Interviewer: Which surface of the target does the binder cover?

Designer: A stretch of strands bearing aromatic and charged side chains, and a neighbouring proline-rich loop. The target is a MORN repeat variant from Algoriphagus boritolerans, possibly just one domain of it. All structures and binding effects here are computed, with none measured in a laboratory.

Interviewer: The target sequence is MTKILRFLLLFLTFGCVETKNSNYDAMEFVVELNEDGVIKGSGFKKNNKREGEWKFFVNDKLSSIIEYKGDLMNGKEIWFDRCSGRVIEEGENKLGKPSGPWYRYLYGELVSISNYEKDTFEIVYYNIKFKDANEIPPPPNIKNCD

The starting design, a 68-residue minibinder, is MIDFDFDAKKDKYSIKEGLELGKKYMDAYIKKYGLEDEFKNLSEDEKYRISLHFFKTLLIIKKELENQ

Computed backbone of the complex, before any changes:
């Protein structure tokens, strides 16, 4: 017990002094797995918090790319149709909340632009092609790629 | 058609309002098309995004119907 504690203290002391003050190496690349051991997401962590660009996957298909700062969504957020690989929604976050314009696409066509401000949103553009009122397209991220 | 009991004439909506209405209509959509298995394993972030998507889609449809 005493020898194990001494090893841990020496290791921690050396790592803490050199790494914390000047080194970009404080960031660690992390792979997160689902219950079945399949990759769910990957990106960097700084001090055990998501930092920078993260990629998320469903059934080995890219589902989203989300930028983080200290575990908060901050910067770009992009969602993909996992079957076609087309962008289905994109915008930016600030302090974990959507901010500014957000673009939604369906079948490769622009459906709408929403503007987010102060915990509110407004649809500032929508594609008149989707005015046929009886059609609600399914969200592409949930369907299997047949 | 899904229920249109919300005010579509407003310019702005709170995110909370959009999420609450979006979840209501998402749940109705799942039931109508038998999509329970497809939705059961969604993350909270995915559910958040999809709920807002449902409300915004219905809002566009309802605005178009009322502006005819």
């Amino acid at each position: 017990m005493t020898k194990i504690l001494r090893f841990l203290l020496l290791f921690l002391t050396f790592g803490c002094v050199e790494t914390k003050n000047s080194n970009y190496d404080a960031m660690e690349f992390v792979v997160e797995l689902n219950e079945d051991g399949v990759i769910k997401g990957s990106g960097f962590k700084k001090n055990n918090k998501r930092e920078g660009e993260w990629k998320f996957f469903v059934n080995d298909k890219l589902s989203s790319i989300i930028e983080y700062k200290g575990d908060l969504m901050n910067g770009k957020e992009i969602w993909f149709d996992r079957c076609s690989g087309r962008v289905i929604e994109e915008g930016e976050n600030k302090l974990g909340k959507p901010s500014g314009p957000w673009y939604r696409y369906l079948y490769g066509e622009l459906v709408s632009i929403s503007n987010y401000e102060k915990d509110t949103f407004e649809i500032v553009y929508y594609n008149i092609k989707f005015k046929d009122a009886n059609e609600i397209p399914p969200p592409p991220n949930i369907k299997n790629c047949d | 058609m899904i229920d249109f009991d919300f005010d579509a004439k407003k310019d702005k909506y709170s995110i909370k309002e959009g999420l609450e209405l979006g979840k209501k209509y998402m749940d109705a959509y799942i039931k109508k098309y038998g999509l329970e298995d497809e939705f059961k394993n969604l993350s909270e972030d995915e559910k958040y995004r999809i709920s807002l998507h449902f409300f915004k889609t219905l809002l566009i449809i309802k605005k178009e119907l009322e502006n005819q």

Each candidate is compared with the template, the best design so far. What happens with Y13T, S14N and I60F?

Designer: Together they are predicted to be very harmful. In the template, the binder's loop residue Tyr13 rests against target Phe121 and hydrogen-bonds to it backbone to backbone, Ser14 grazes that region, and Ile60 in helix 3 meets target Ile123 and Tyr126. The candidate has no reliable placement, so I cannot single out a cause.

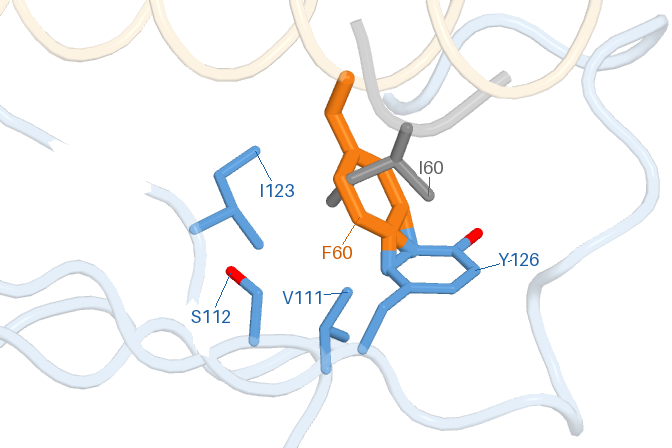
I60F near target Ile123 and Tyr126, with the old side chain gray, the new one orange and target residues blue. Only one of the repeated predictions is pictured each time, with dashes for its possible hydrogen bonds; the text goes by what most predictions agree on, which may be fewer bonds.

Interviewer: What about K12N, I15Y, H53R and L59F?

Designer: This set is also predicted to be very harmful, with no trustworthy binding position. Originally, binder Lys12 touches target Glu122, His53 skims Arg104 and Leu59 meets Ile123. Binder Ile15, in helix 1, nestles among target Pro98, Tyr116, Asp119 and Thr120. Aromatic rings at 15 and 59 might crowd their sites, though neither is tested alone.

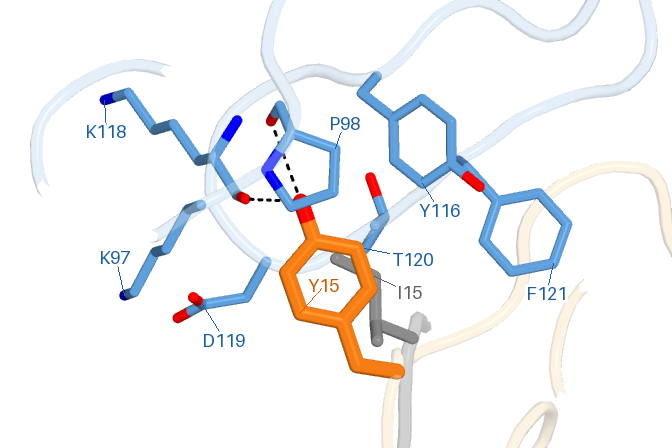
I15Y near target Pro98, Tyr116 and Asp119.

Interviewer: And L42A, L52F, F54Y and L59A?

Designer: They are predicted to be harmful. The binder shifts, with its Phe52 reaching target Pro98 and Tyr116 and its Tyr54 hydrogen-bonding to the backbone of Pro137. However, the alanines make no lasting contact, and the binder's Leu59 and Phe55 contacts with target Ile123 and Phe121 disappear. The gains apparently do not repay those hydrophobic losses.

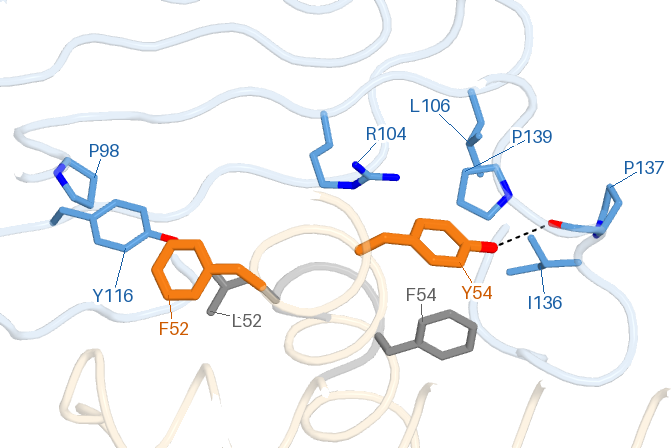
F54Y and L52F near target Pro98, Tyr116 and Pro137, with the old binder laid onto the new pose.

Interviewer: How do S14G, I15L, F39V and L42P fare?

Designer: The combination is predicted to be severely harmful. Binder Leu15 keeps Ile15's contacts except target Thr120, Val39 still touches Ile142, and Pro42 loses a faint touch there. Such small differences hardly explain the outcome. Glycine loosens a backbone and proline restricts it, so the binder's loops may suffer.

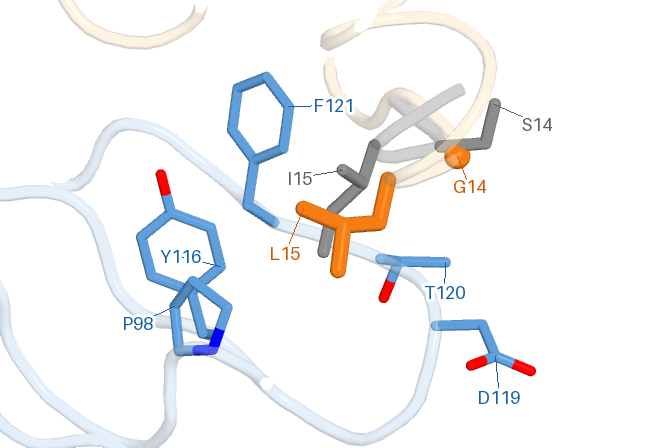
I15L and S14G near target Pro98, Tyr116 and Phe121.

Interviewer: What comes of I15M, E46R, T57I and E64Y?

Designer: These are predicted to be harmful. Binder Met15 loses target Thr120, Arg46 stays against Trp79, and Ile57 gains contact with Ile136 and Pro137. In helix 3, Tyr64 gives up Glu64's hydrogen bond to target Tyr126 and its contact with Lys131. An acid may suit this lysine-bearing edge better.

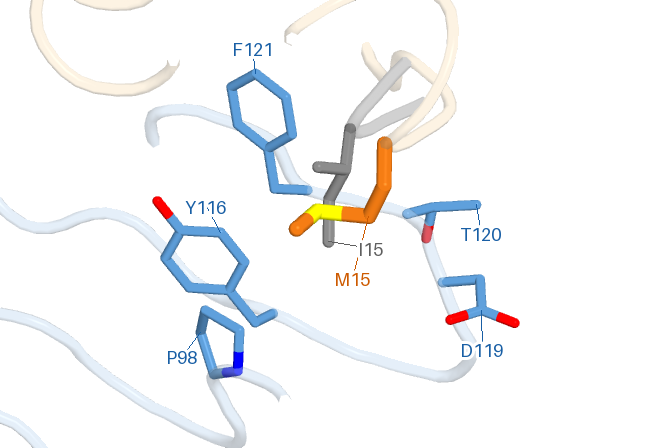
I15M near target Pro98, Tyr116 and Asp119.

Interviewer: What does Y13L do alone?

Designer: It is predicted to be harmful. Leucine retains both the backbone hydrogen bond and the contact with target Phe121, while target Ile142 swaps binder Phe39 for Ile50. The contacts give no clear reason, but tyrosine's flat ring may fit Phe121 better or support the binder's loop.

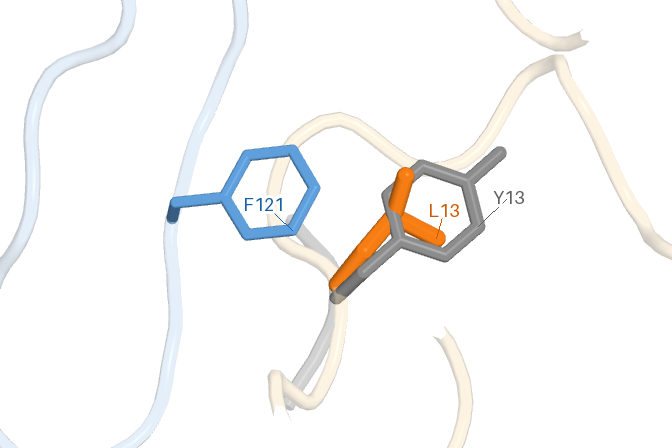
Y13L beside target Phe121.

Interviewer: And G18P?

Designer: Proline there is predicted to be harmful. It makes fuller contact with target Phe121 than glycine does, but binder Lys12 loses target Glu122. Position 18 lies in helix 1, where proline lacks the amide hydrogen for helical bonding, and any side chain may be a tight fit.

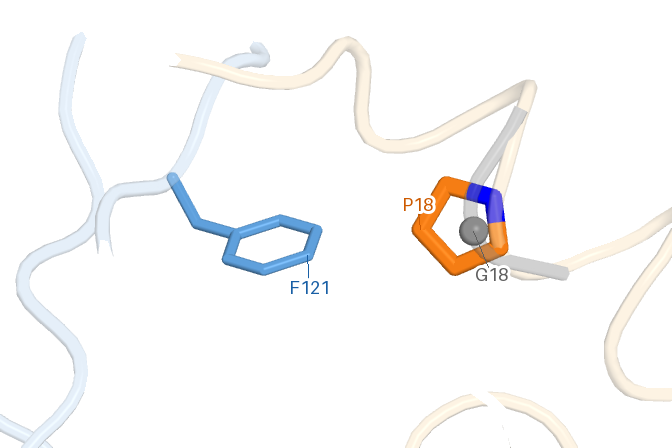
G18P beside target Phe121.

Interviewer: How about S14L, Y48L and L52F?

Designer: That trio is predicted to be highly harmful, leaving the binder's position uncertain. The original residues only brush the target: Ser14 near Asp119 to Phe121, Tyr48 near Pro98, and Leu52 near Tyr116 and Phe121. Lightly engaged residues may still shape the binder's fold.

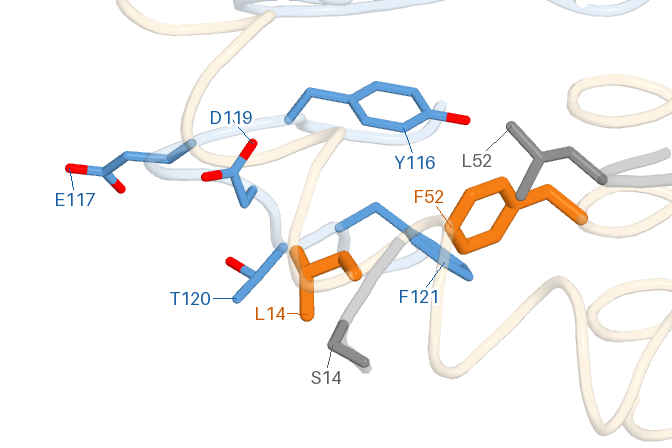
S14L and L52F near target Tyr116 and Phe121, with the candidate laid onto the template's pose.

Interviewer: What follows from F55G, L58V and I60M?

Designer: The group is predicted to be harmful. Binder Gly55 loses the contact with target Phe121, and Leu59 switches from Ile123 to Phe121, perhaps filling the gap. Val58 and Met60 keep their predecessors' partners. Removing the ring and putting flexible glycine in helix 3 is a plausible cost.

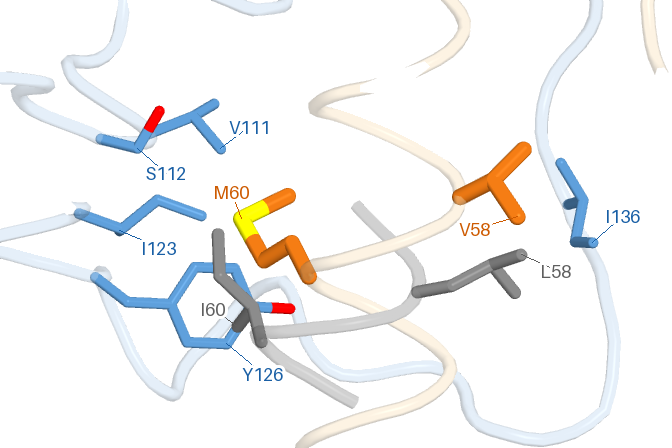
I60M and L58V near target Ile123, Tyr126 and Ile136.

Interviewer: And F55L by itself?

Designer: That substitution is predicted to be very harmful. Leucine still touches target Phe121, but binder Ile60 loses Ile123. I infer that the phenylalanine ring helps seat helix 3, although the contacts do not explain why leucine fares worse than the glycine-containing candidate.

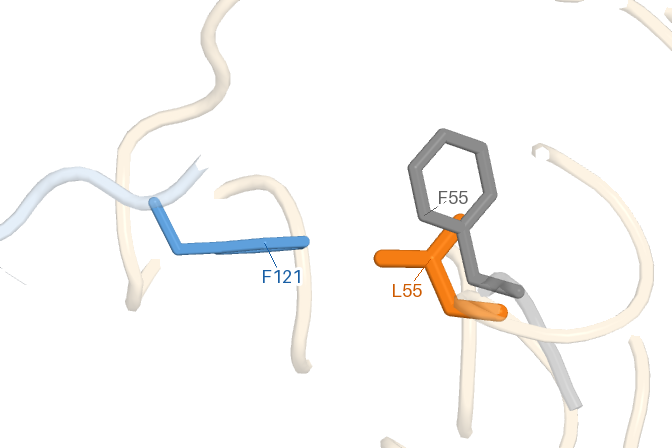
F55L beside target Phe121.

Interviewer: What about M1N?

Designer: It is predicted to be helpful, and this candidate becomes the template. Neither residue at the binder's tip holds a consistent target contact in this comparison, so the cause is unclear. A polar side chain may simply suit an exposed end.

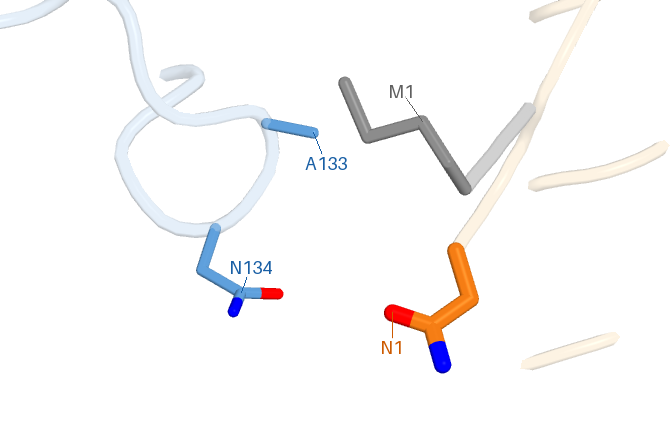
M1N near target Ala133 and Asn134.

Interviewer: With Asn1 in place, what do F39Y, I61L and E64D do?

Designer: Jointly they are predicted to be helpful, and all carry forward. Binder Tyr39, in helix 2, stays on target Ile142. Leu61 trades Ala133 for Phe130 while keeping Ile136, and the shorter Asp64 touches Tyr126 without the former hydrogen bond. Binder Phe4 also gains target Ile136, and Met26 and Tyr29 gain Pro139. Fuller hydrophobic coverage of that loop may explain the benefit.

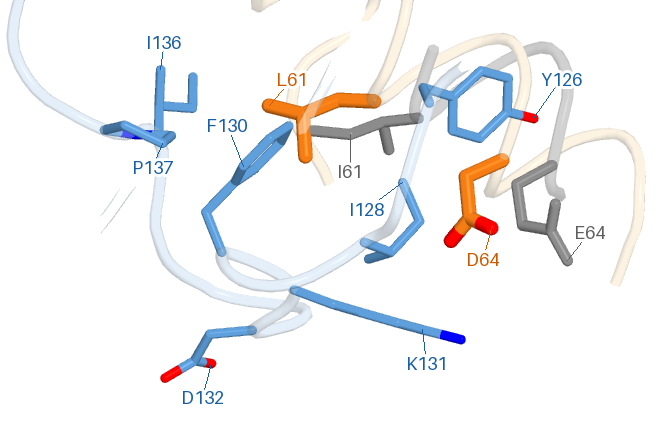
I61L and E64D near target Tyr126, Phe130 and Ile136.

Interviewer: How does the template take G18K, L35M, E46G and Q68R?

Designer: They are predicted to be very harmful, and no dependable complex emerges. In the template, binder Leu35 lies against target Ile142 and Lys143, Glu46 hydrogen-bonds to Ser63, and Gln68 skims Lys131. Lysine at 18 could crowd target Phe121, and glycine at 46 could weaken helix 3.

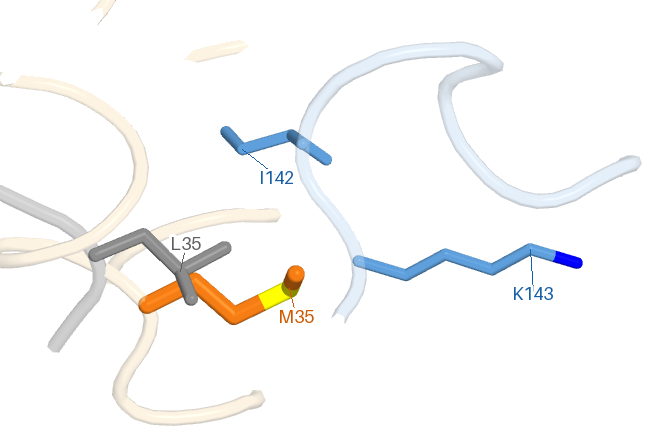
L35M near target Ile142 and Lys143.

Interviewer: And N1E, G18Q and Y48D?

Designer: These too are predicted to be very harmful, with the placement unresolved. They replace binder Asn1, which in this template hydrogen-bonds to target Asn134, and put a charge where Tyr48 grazes nonpolar Pro98. Glutamine again adds bulk near target Phe121, but the blame cannot be apportioned.

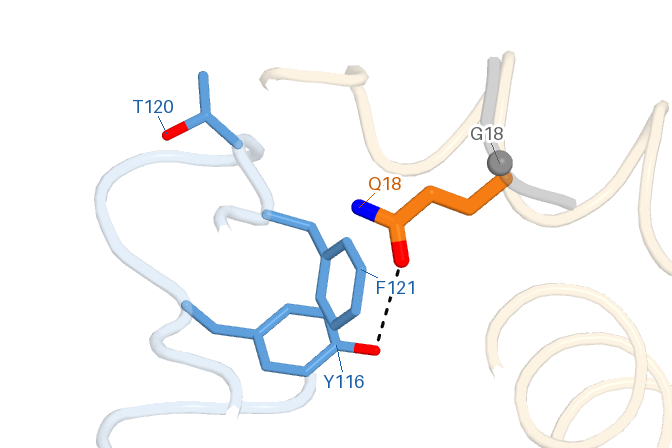
G18Q near target Tyr116, Thr120 and Phe121.

Interviewer: What of K12E, I60Y and N67F?

Designer: This candidate's substitutions are predicted to be strongly harmful. Binder Glu12 gains a hydrogen bond to target Thr120, but Tyr60 keeps only Tyr126, losing Ile123, and Phe67 finds no regular partner. Binder Tyr39 and Leu61 also lose target Ile142 and Phe130. A ring may fit position 60 less well than branched isoleucine.

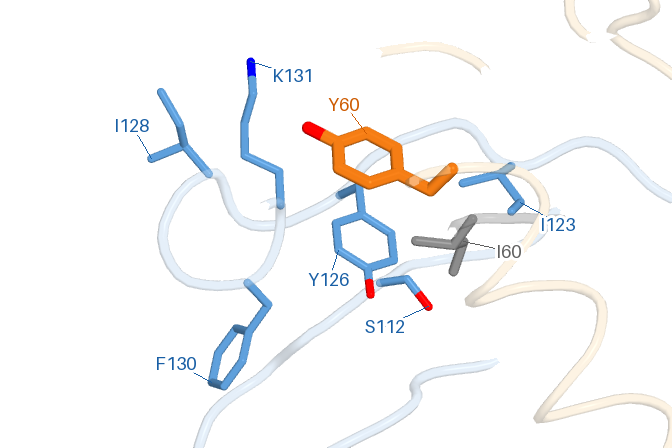
I60Y near target Ile123, Tyr126 and Phe130.

Interviewer: How about F4I, I15T, K40R and N41S?

Designer: Together these are predicted to be very harmful. Binder Ile4 loses Phe4's contact with target Ile136. Thr15 hydrogen-bonds to the backbone of target Asp119 but gives up Ile15's packing against Pro98 and Tyr116. Positions 40 and 41 stay disengaged, so lost nonpolar contact seems the likelier cause.

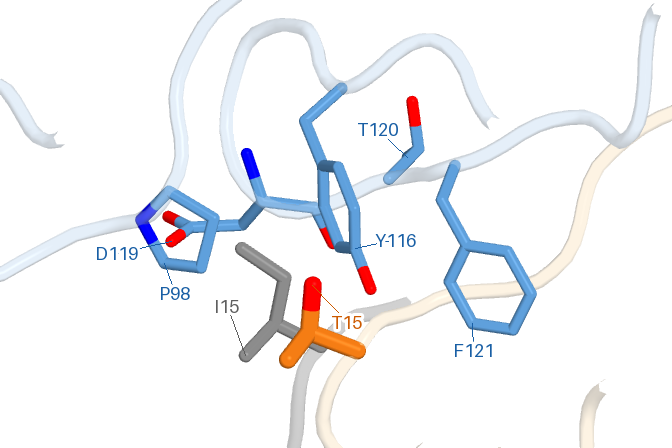
I15T near target Pro98, Tyr116 and Asp119.

Interviewer: And Y29V, H53N, K56I and D64E?

Designer: The set is predicted to be helpful and becomes the template. Binder Ile56 keeps target Phe121 and Ile123. It sacrifices lysine's salt bridge to Glu89 and hydrogen bonds to Ser114 and Tyr116, but removes a positive charge near Arg104. Binder Asn53, whose amide both donates and accepts, hydrogen-bonds to target Glu89 and Asn141 as well as histidine's partner Arg104. Glu64 regains its bond to target Tyr126 and forms a salt bridge with Lys129. Val29 keeps target Pro139, while binder Tyr33 takes over Pro138. Better matched polarity may be the reason, though no substitution earns individual credit.

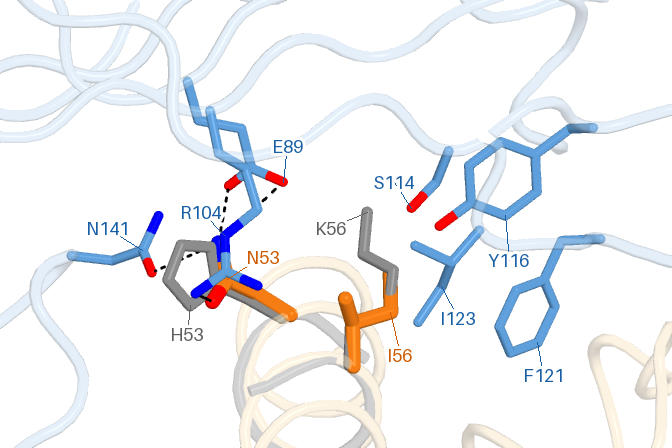
K56I and H53N near target Glu89, Arg104, Phe121 and Ile123.

Interviewer: Which design is best overall?

Designer: That one, which is predicted to bind far better than the start, with a confidently modelled interface. It carries M1N, Y29V, F39Y, H53N, K56I and I61L, with position 64 back at glutamate.

Its sequence is NIDFDFDAKKDKYSIKEGLELGKKYMDAVIKKYGLEDEYKNLSEDEKYRISLNFFITLLILKKELENQ

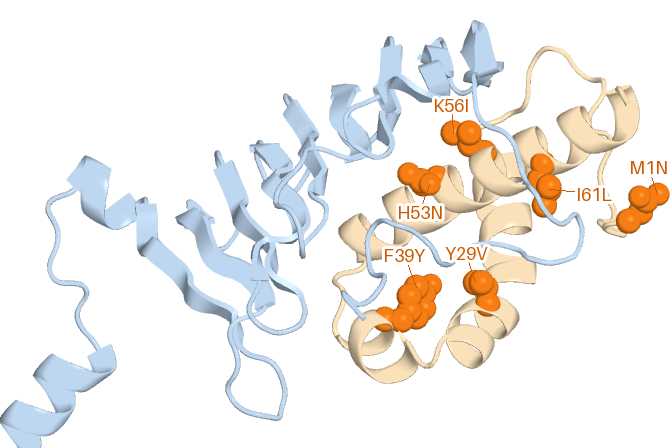
The whole final complex, with the target pale blue, the binder pale orange and side chains differing from the start as orange spheres.

Interviewer: What does this target want from a binder?

Designer: The predictions favor aromatic binder residues Tyr13 and Phe55 against target Phe121, with Tyr13 and Ile15 making backbone hydrogen bonds to Phe121 and Asp119. They favor aliphatic side chains at binder position 15, facing target Pro98 and Tyr116, and at 56, 59 and 60, around Ile123. The target's stretch from Phe130 to Ile142 takes hydrophobic cover from binder Phe4, Met26, Val29, Tyr33, Leu35, Tyr39 and Leu61.

Charged patches suit complementary polar groups: binder Arg49 by target Glu89, Asn53 bridging Glu89 and Arg104, and Glu64 by Tyr126 and Lys129.

The predictions most directly disfavor leucine at binder positions 13 and 55 and proline at 18. Less certainly, since those substitutions come in groups, they argue against other replacements for Gly18 or Ile15, rings at 60, and giving up hydrophobic packing for an extra hydrogen bond.